# Side-chain requirements for a minibinder to a bacterial lytic transglycosylase

A tryptophan on a β-strand marks the binding site of this bacterial lytic transglycosylase domain-containing protein, amid other aromatic and charged side chains. The starting design is a helical minibinder of 81 residues.

Target sequence: MTHDPLIDRAAASHGLDPALVRAVVAAESGGDTFAIRYEPRFFDRYVQSDPTVKARTPCTLETEKRARATSWGLMQVMGSTARGLGFDRAFLSRLSDPETGLEYGCRYLARLAGLHRQRLGWPGVVAAYNAGSPRLDAQGDYVNQAYVDNIARLLGGTWPQ

Starting binder sequence: MRKSAEEIAKEFYEKRVKEGVSIRELAEELADRLEEDEELRREFQRLLDEIAKNGDDEEALVKFQFIGAALGILEERARKR

Computed backbone of the complex, before any changes:
């Protein structure tokens, strides 16, 4: 299954190479818009006790908290990330809608490109997409280098400009 | 003879795992039922909250997904009215 027309439109609207967005979709979900992953350590560390997290009627506080610690849809956007990017619907589960998930995934990727692309290139941007930041280990590899390598493989070995 | 939210959620989970019904189809069917039954909708909101607090297995995650999607569909329908 493929969402290529939606991917092409979302990528274009955010100034991103569609091949890169397709690679991220493949890596994150395999194209399954209902891919979902709960992150209990993220919940415990960053969400459970955060006083700025509020209920969003009719969504309850506990449902909102769990959803913030969940990665949703084609690009596996974390609910907390989507809220920071301006997602304003009561239920974060809407991120499983392909168009919505692509919009917020591309917002995030574009934001990270604005922060990191000039210094680190697209490898640094995708490292940050997966890990939250482009952290390097003592050997100069990203702490999540396997993810970066997989994106490179899905791109056929050629990063966009 | 009304089934509880818990019984319906279990049946929908079984459709998912035994028949391969998509999460989209489950969420849309559930949303249609809940749009016409406010009491059941409140039961599902409470069930979703219980799963959010306590559910840590695959069945709980699947239920969290399609119940949340159904309530999200209803919220979007309400915004468009």
């Amino acid at each position: 299954m493929t969402h290529d027309p939606l991917i092409d439109r979302a990528a274009a609207s955010h100034g991103l190479d569609p091949a890169l967005v397709r690679a991220v979709v493949a890596a994150e979900s395999g194209g399954d818009t209902f891919a979902i992953r709960y992150e209990p350590r993220f919940f415990d560390r960053y969400v459970q006790s955060d006083p700025t997290v509020k209920a969003r009627t009719p969504c309850t506080l506990e449902t909102e908290k769990r959803a913030r610690a969940t990665s949703w849809g084609l690009m596996q956007v974390m609910g907390s990330t989507a809220r920071g990017l301006g997602f304003d619907r009561a239920f974060l589960s809407r991120l499983s809608d392909p168009e919505t998930g692509l919009e917020y995934g591309c917002r995030y990727l574009a934001r990270l490109a604005g922060l990191h692309r000039q210094r680190l290139g697209w490898p640094g941007v995708v490292a940050a997409y997966n890990a939250g930041s482009p952290r390097l280990d003592a050997q100069g590899d990203y702490v999540n280098q396997a993810y970066v390598d997989n994106i490179a493989r899905l791109l056929g070995g050629t990063w966009p400009q | 003879m009304r089934k509880s939210a818990e019984e319906i959620a279990k049946e929908f989970y079984e459709k998912r795992v035994k028949e391969g019904v998509s999460i989209r189809e489950l969420a849309e069917e559930l949303a249609d039922r809940l749009e016409e039954d406010e009491e059941l909708r409140r039961e599902f909101q409470r069930l979703l909250d219980e799963i959010a607090k306590n559910g840590d297995d695959e069945e709980a995650l699947v239920k969290f997904q399609f119940i949340g999607a159904a309530l999200g569909i209803l919220e979007e329908r309400a915004r468009k009215r």

All structures and binding effects described here are computed predictions, not laboratory measurements. Each design mutates the baseline, the best binder up to that point, and is compared with it.

## Phe64Gln

Carrying Phe64Gln, the binder is predicted to interact far more weakly than the baseline. Phe64, on binder helix 4, nestles against target Thr63, Arg66, Ala67 and Trp72. Glutamine yields no reliable complex, probably because a flexible amide cannot replace the broad nonpolar ring.

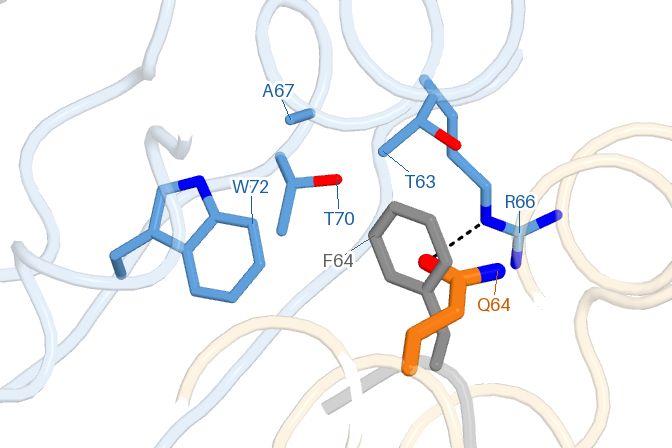
Phe64Gln beside target Thr63, Arg66, Ala67 and Trp72, with the old side chain gray, the new one orange and target residues blue. Here and below, any dashes link polar atoms that lie close in one sampled model; the text counts only contacts that most of the models share.

## Lys53Glu

The Lys53Glu variant shows essentially unchanged predicted binding. Both side chains reach from helix 3 to target Glu62. Glutamate brings like charges together, perhaps offset by a new hydrogen bond from binder Asp49 to target Thr63. The baseline keeps lysine.

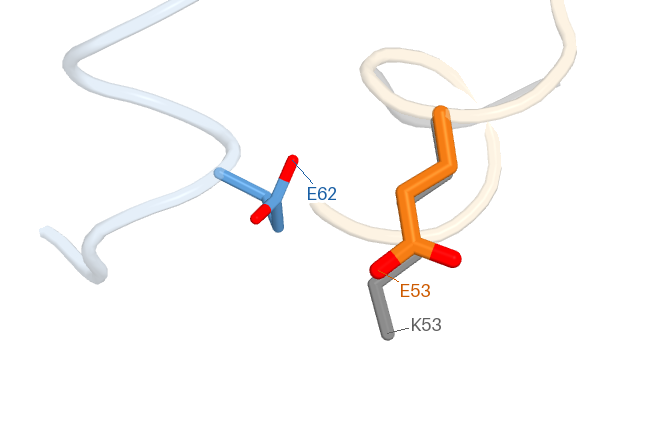
Lys53Glu beside target Glu62.

## Gly72Asp and Glu76Val

If we introduce Gly72Asp and Glu76Val on helix 4, we see much tighter predicted binding. Gly72 only grazes target Phe91, whereas aspartate rests against it and forms a salt bridge with target Arg94. Valine gives up the salt bridges of Glu76 to target Arg89 and Arg94. The new charge pair plausibly drives the gain, although this design cannot separate the mutations. Both enter the baseline.

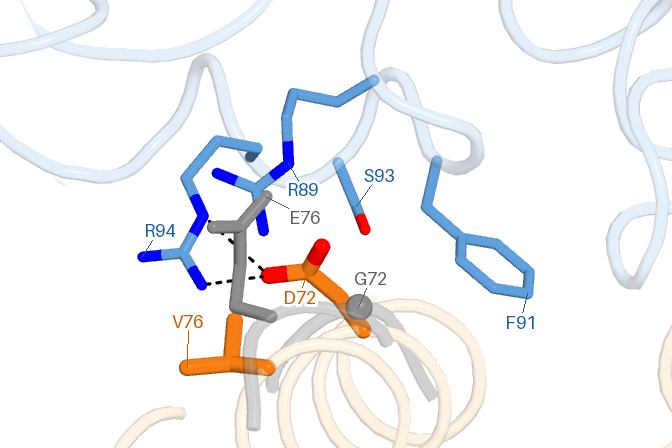
Gly72Asp and Glu76Val beside target Arg89, Phe91 and Arg94.

## Gln65Phe and Leu71Asp

Our model estimates that Gln65Phe with Leu71Asp greatly diminishes binding. In the baseline, Gln65 hydrogen-bonds to the backbone of target Phe34, and Leu71 lies against target Phe91. The variant has no dependable placement. Either helix 4 mutation could be responsible, since one removes a hydrogen-bonding group and the other puts charge at a nonpolar contact.

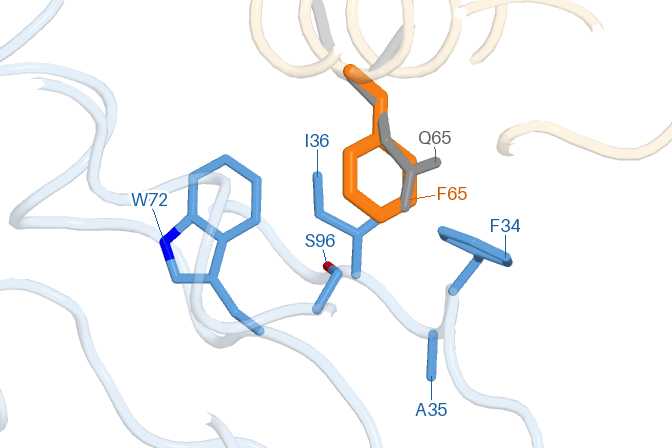
Gln65Phe laid onto the earlier design's pose, beside target Phe34, Ile36, Trp72 and Ser96.

## Asp72Gln

With Asp72Gln, the modelled interaction is far weaker than the baseline's, and no convincing complex emerges. Glutamine is polar but neutral, so it cannot reproduce the salt bridge to target Arg94. Aspartate's charge, and possibly its shorter reach, appears important.

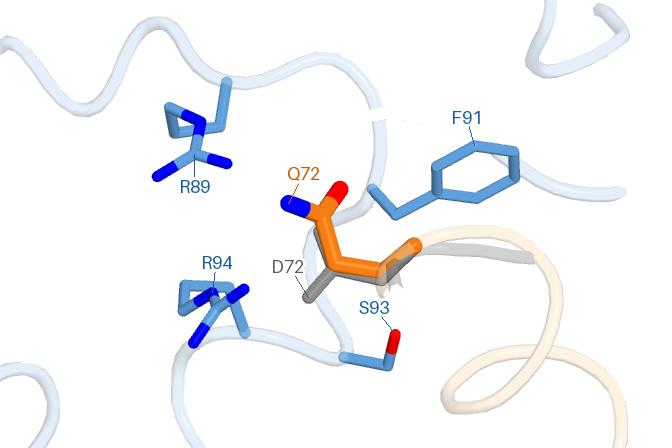
Asp72Gln laid onto the earlier design's pose, beside target Arg89, Phe91 and Arg94.

## Leu48Ala and Asp72Leu

The Leu48Ala and Asp72Leu variant shows sharply reduced predicted binding, and its position on the target is uncertain. Alanine shortens a helix 3 side chain that meets target Thr63, while leucine removes the charge facing target Arg94. The result agrees with Asp72Gln but leaves the role of Leu48 unresolved.

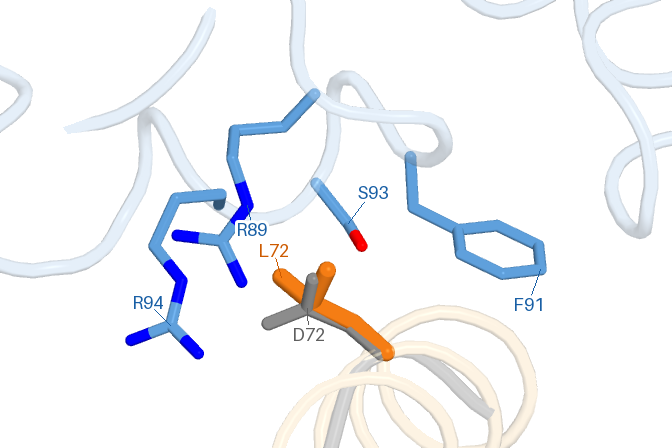
Asp72Leu laid onto the earlier design's pose, beside target Arg89, Phe91 and Arg94.

## Ala52Glu

If we introduce Ala52Glu, predicted binding becomes much looser. Ala52, on helix 3, sits against target Glu62 and Arg66 and hydrogen-bonds to the latter through its backbone. The variant cannot be placed reliably. Glutamate may crowd this close approach or be repelled by Glu62.

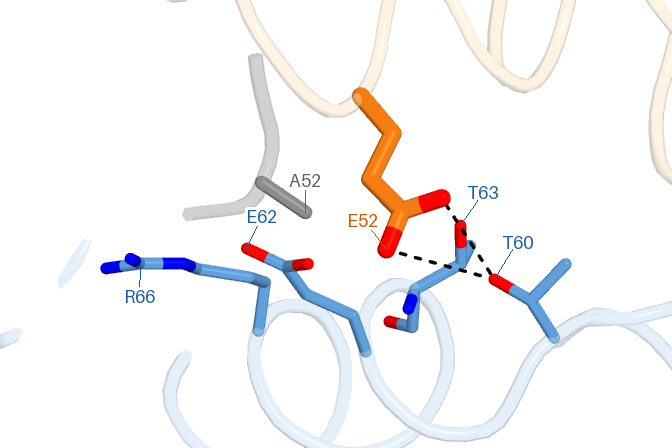
Ala52Glu beside target Glu62, Thr63 and Arg66.

## Phe64Tyr

Our model estimates that Phe64Tyr strongly diminishes binding. Tyrosine still meets target Thr63 and Trp72 and adds a hydrogen bond to the Thr63 backbone, but loses contact with Arg66 and Ala67. New polar contacts from binder Arg24 and Gln65 do not compensate. The hydroxyl probably disturbs the ring's fit.

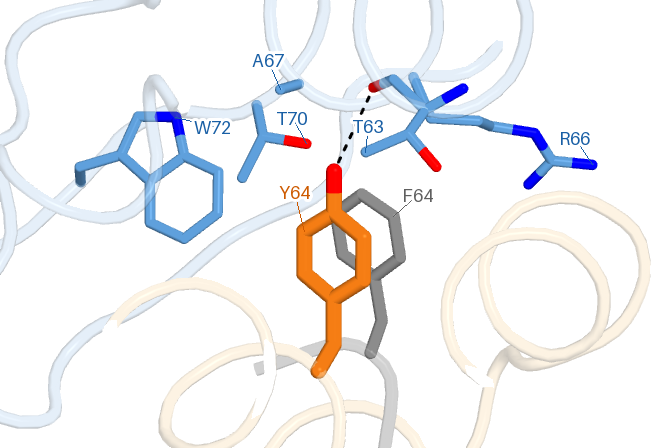
Phe64Tyr beside target Thr63, Arg66, Ala67 and Trp72.

## Gln65Val

Carrying Gln65Val, the binder forms a predicted interaction much weaker than the baseline's. Valine touches target Phe34 and Ile36 but cannot hydrogen-bond to the Phe34 backbone. Nonpolar contact alone seems insufficient against this target loop.

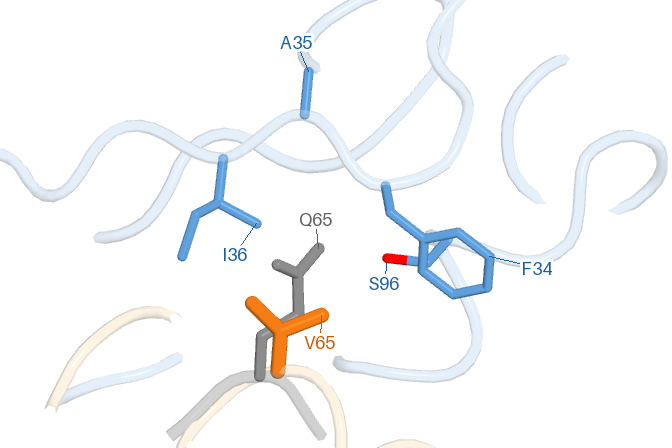
Gln65Val beside target Phe34 and Ile36.

## Val76Glu

The Val76Glu variant shows improved predicted binding and becomes the baseline. Valine hardly reaches target Arg89 and Arg94, while glutamate restores salt bridges to both. This reversion leaves Gly72Asp as the only change from the start, so the earlier gain belongs to aspartate.

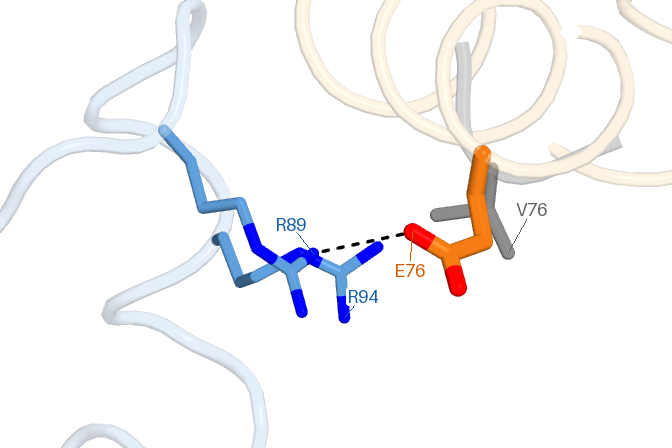
Val76Glu beside target Arg89 and Arg94.

## Asp49Gln

If we introduce Asp49Gln, we expect far looser binding. Asp49, on helix 3, hydrogen-bonds to target Thr60 and Thr63. Glutamine touches Thr60 and Glu62 but makes neither bond, and binder Ile51 loses its backbone hydrogen bond to target Arg66. The short carboxylate apparently suits the threonines better than a longer amide.

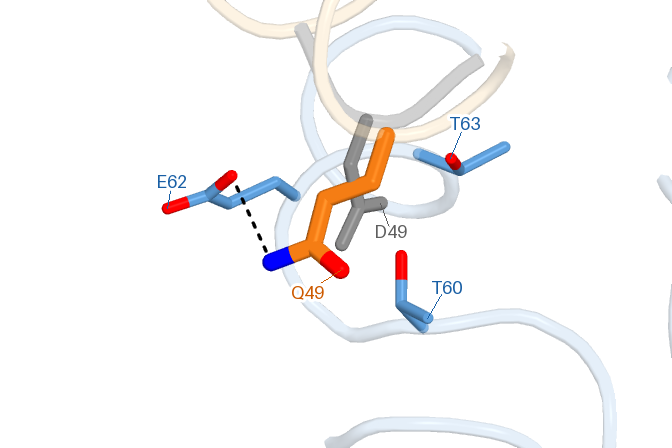
Asp49Gln beside target Thr60, Glu62 and Thr63.

## Ala69Phe

Our model estimates that Ala69Phe boosts binding, and this helix 4 mutation joins the baseline. Alanine only brushes target Ser93, whereas phenylalanine spreads across Ser93, Arg94 and Asp97, plausibly covering unused surface. Nearby contacts also shift: binder Arg16 reaches target Phe34, and the backbone of binder Ile23 bonds to target Thr33. Binder Gln65 trades its bond to Phe34 for bonds to the Thr33 backbone and Ser96.

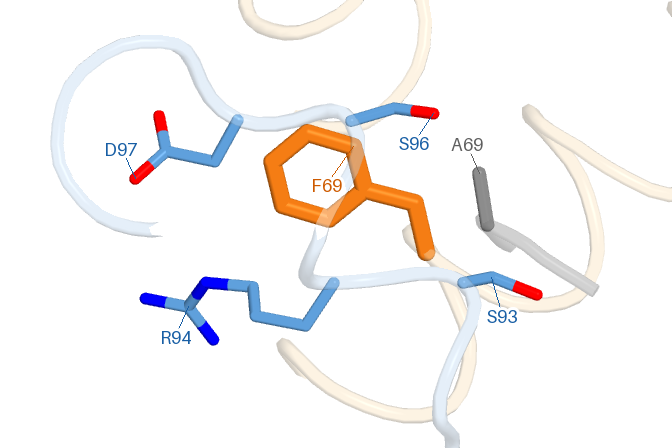
Ala69Phe beside target Ser93, Arg94 and Asp97.

## Gln65Phe

Carrying Gln65Phe alone, the binder is predicted to interact far more weakly than the baseline. The ring contacts target Phe34, Ala35, Ile36, Trp72 and Ser96, but the hydrogen bonds to Thr33 and Ser96 disappear, as does the bond from binder Ile23 to Thr33. As with valine, packing does not appear to replace glutamine's polar contacts.

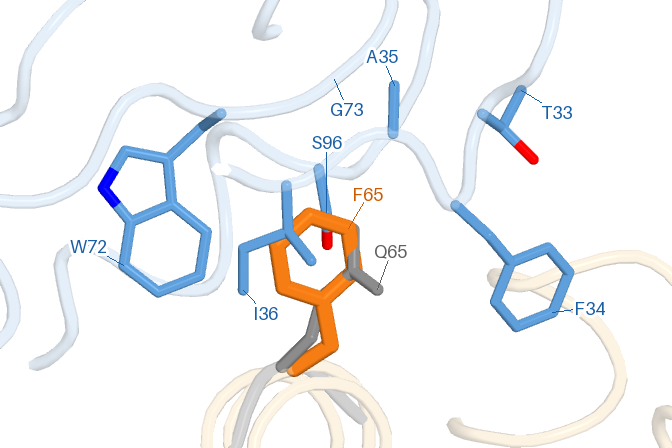
Gln65Phe beside target Thr33, Phe34, Ile36, Trp72 and Ser96.

## Arg24Tyr and Gly68His

The Arg24Tyr and Gly68His variant shows reduced predicted binding. On helix 2, tyrosine replaces a salt bridge to target Asp97 with a hydrogen bond and touches target Phe34. On helix 4, histidine meets target Thr63, Trp72, Phe91 and Ser93 where glycine made little contact. Binder Arg16 and Ile23 lose contacts with the target's Thr33–Phe34 loop. Added bulk may shift the binder, but neither mutation is isolated.

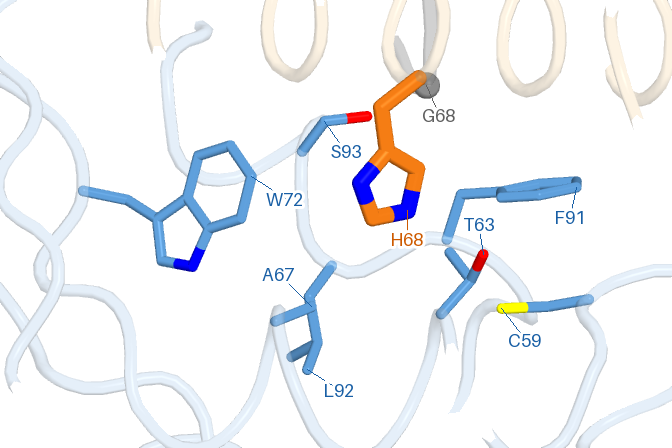
Gly68His beside target Thr63, Trp72, Phe91 and Ser93.

## Arg24His

If we introduce Arg24His, predicted binding holds steady, and the baseline keeps arginine. Histidine makes no lasting target contact. Losing the salt bridge to target Asp97 may be balanced by relief of repulsion from target Arg94.

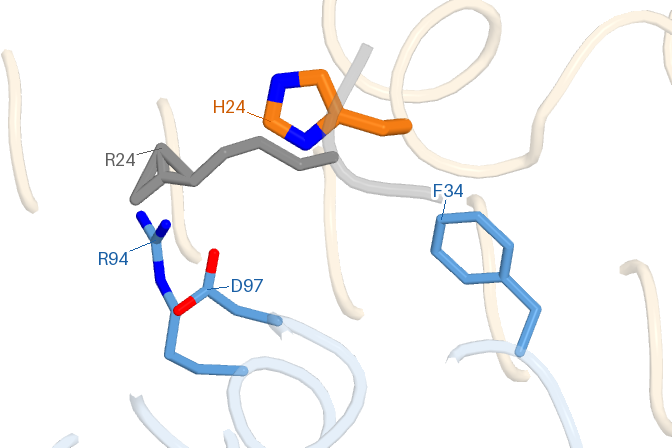
Arg24His beside target Phe34, Arg94 and Asp97.

## Ser22Asp and Phe64Asn

Our model estimates that Ser22Asp with Phe64Asn diminishes binding. Binder loop position 22 only skims target Thr33 and Phe34 with either residue. Asn64 gives up the ring's packing and just grazes target Trp72 and Ser93. Given the other position 64 variants, it is the likelier cause, though the two effects are not separated.

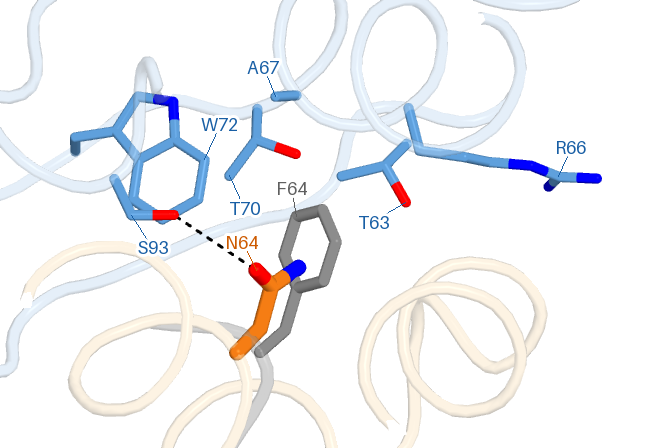
Phe64Asn beside target Thr63, Arg66, Ala67 and Trp72.

## Phe69Leu

Carrying Phe69Leu, the binder forms a predicted interaction that roughly matches the baseline's, and phenylalanine stays. Leucine makes only light contact with target Ser93 and Arg94. Binder Arg16 and Ile23 lose the contacts gained with Phe69, while Gln65 regains its bond to target Phe34. An aromatic ring thus seems unnecessary, and the contacts do not fully explain why leucine suffices.

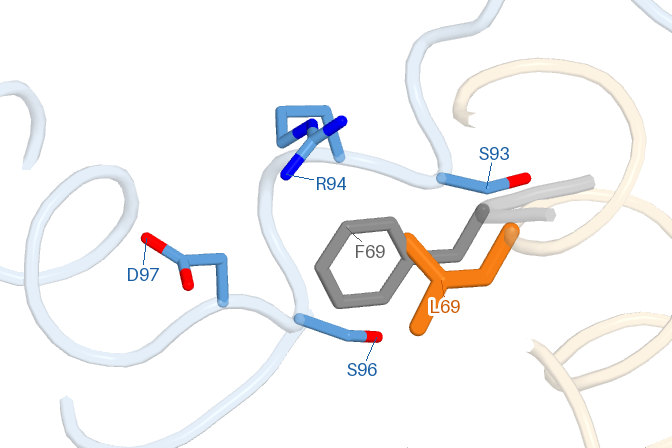
Phe69Leu beside target Ser93, Arg94 and Asp97.

## Glu75Asp

The Glu75Asp variant shows about the same predicted binding and is not carried forward. Both acids reach from helix 4 to target Pro58, suggesting that this contact tolerates a shorter side chain.

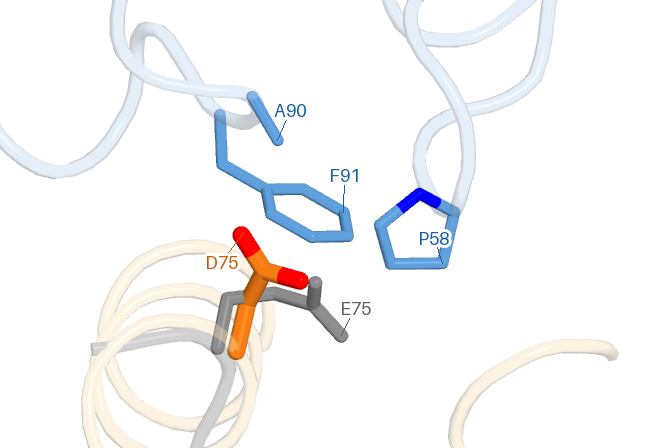
Glu75Asp beside target Pro58, Ala90 and Phe91.

## Final design

The best design carries Gly72Asp and Ala69Phe. It is predicted to bind far better than the start, with a confidently modelled interface. Binder Asp72 now forms salt bridges with target Arg89 and Arg94 and a hydrogen bond to the Phe91 backbone.

Final binder sequence: MRKSAEEIAKEFYEKRVKEGVSIRELAEELADRLEEDEELRREFQRLLDEIAKNGDDEEALVKFQFIGFALDILEERARKR

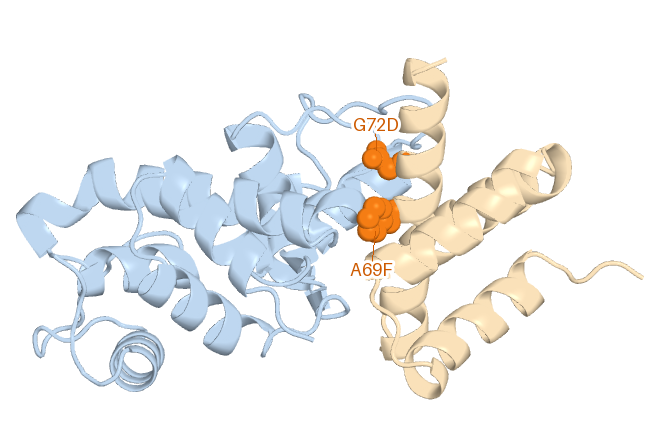
The final complex, with the target pale blue, the binder pale orange and side chains that differ from the start as orange spheres.

## What the target wants from a binder

The predictions favor a binder whose helix 4 matches three neighboring surfaces. Target Arg89 and Arg94 call for acids, with aspartate at binder position 72 and glutamate at 76. The patch around target Trp72 prefers phenylalanine at 64. The target's Thr33–Phe34 loop prefers a hydrogen-bonding glutamine at 65. Position 69 benefits from a larger nonpolar side chain, phenylalanine or leucine.

On helix 3, the predictions favor aspartate at 49 for the target's threonines and a small alanine at 52 beside target Arg66. Binder positions 24, 53 and 75 tolerate the single substitutions tried.

The changes to avoid are neutral residues at 49, 72 or 76, polar groups at 64, nonpolar replacements at 65 and a long acid at 52. Bulk at 68, charge at 71 and a shorter side chain at 48 are also suspect, but each appears only alongside another mutation.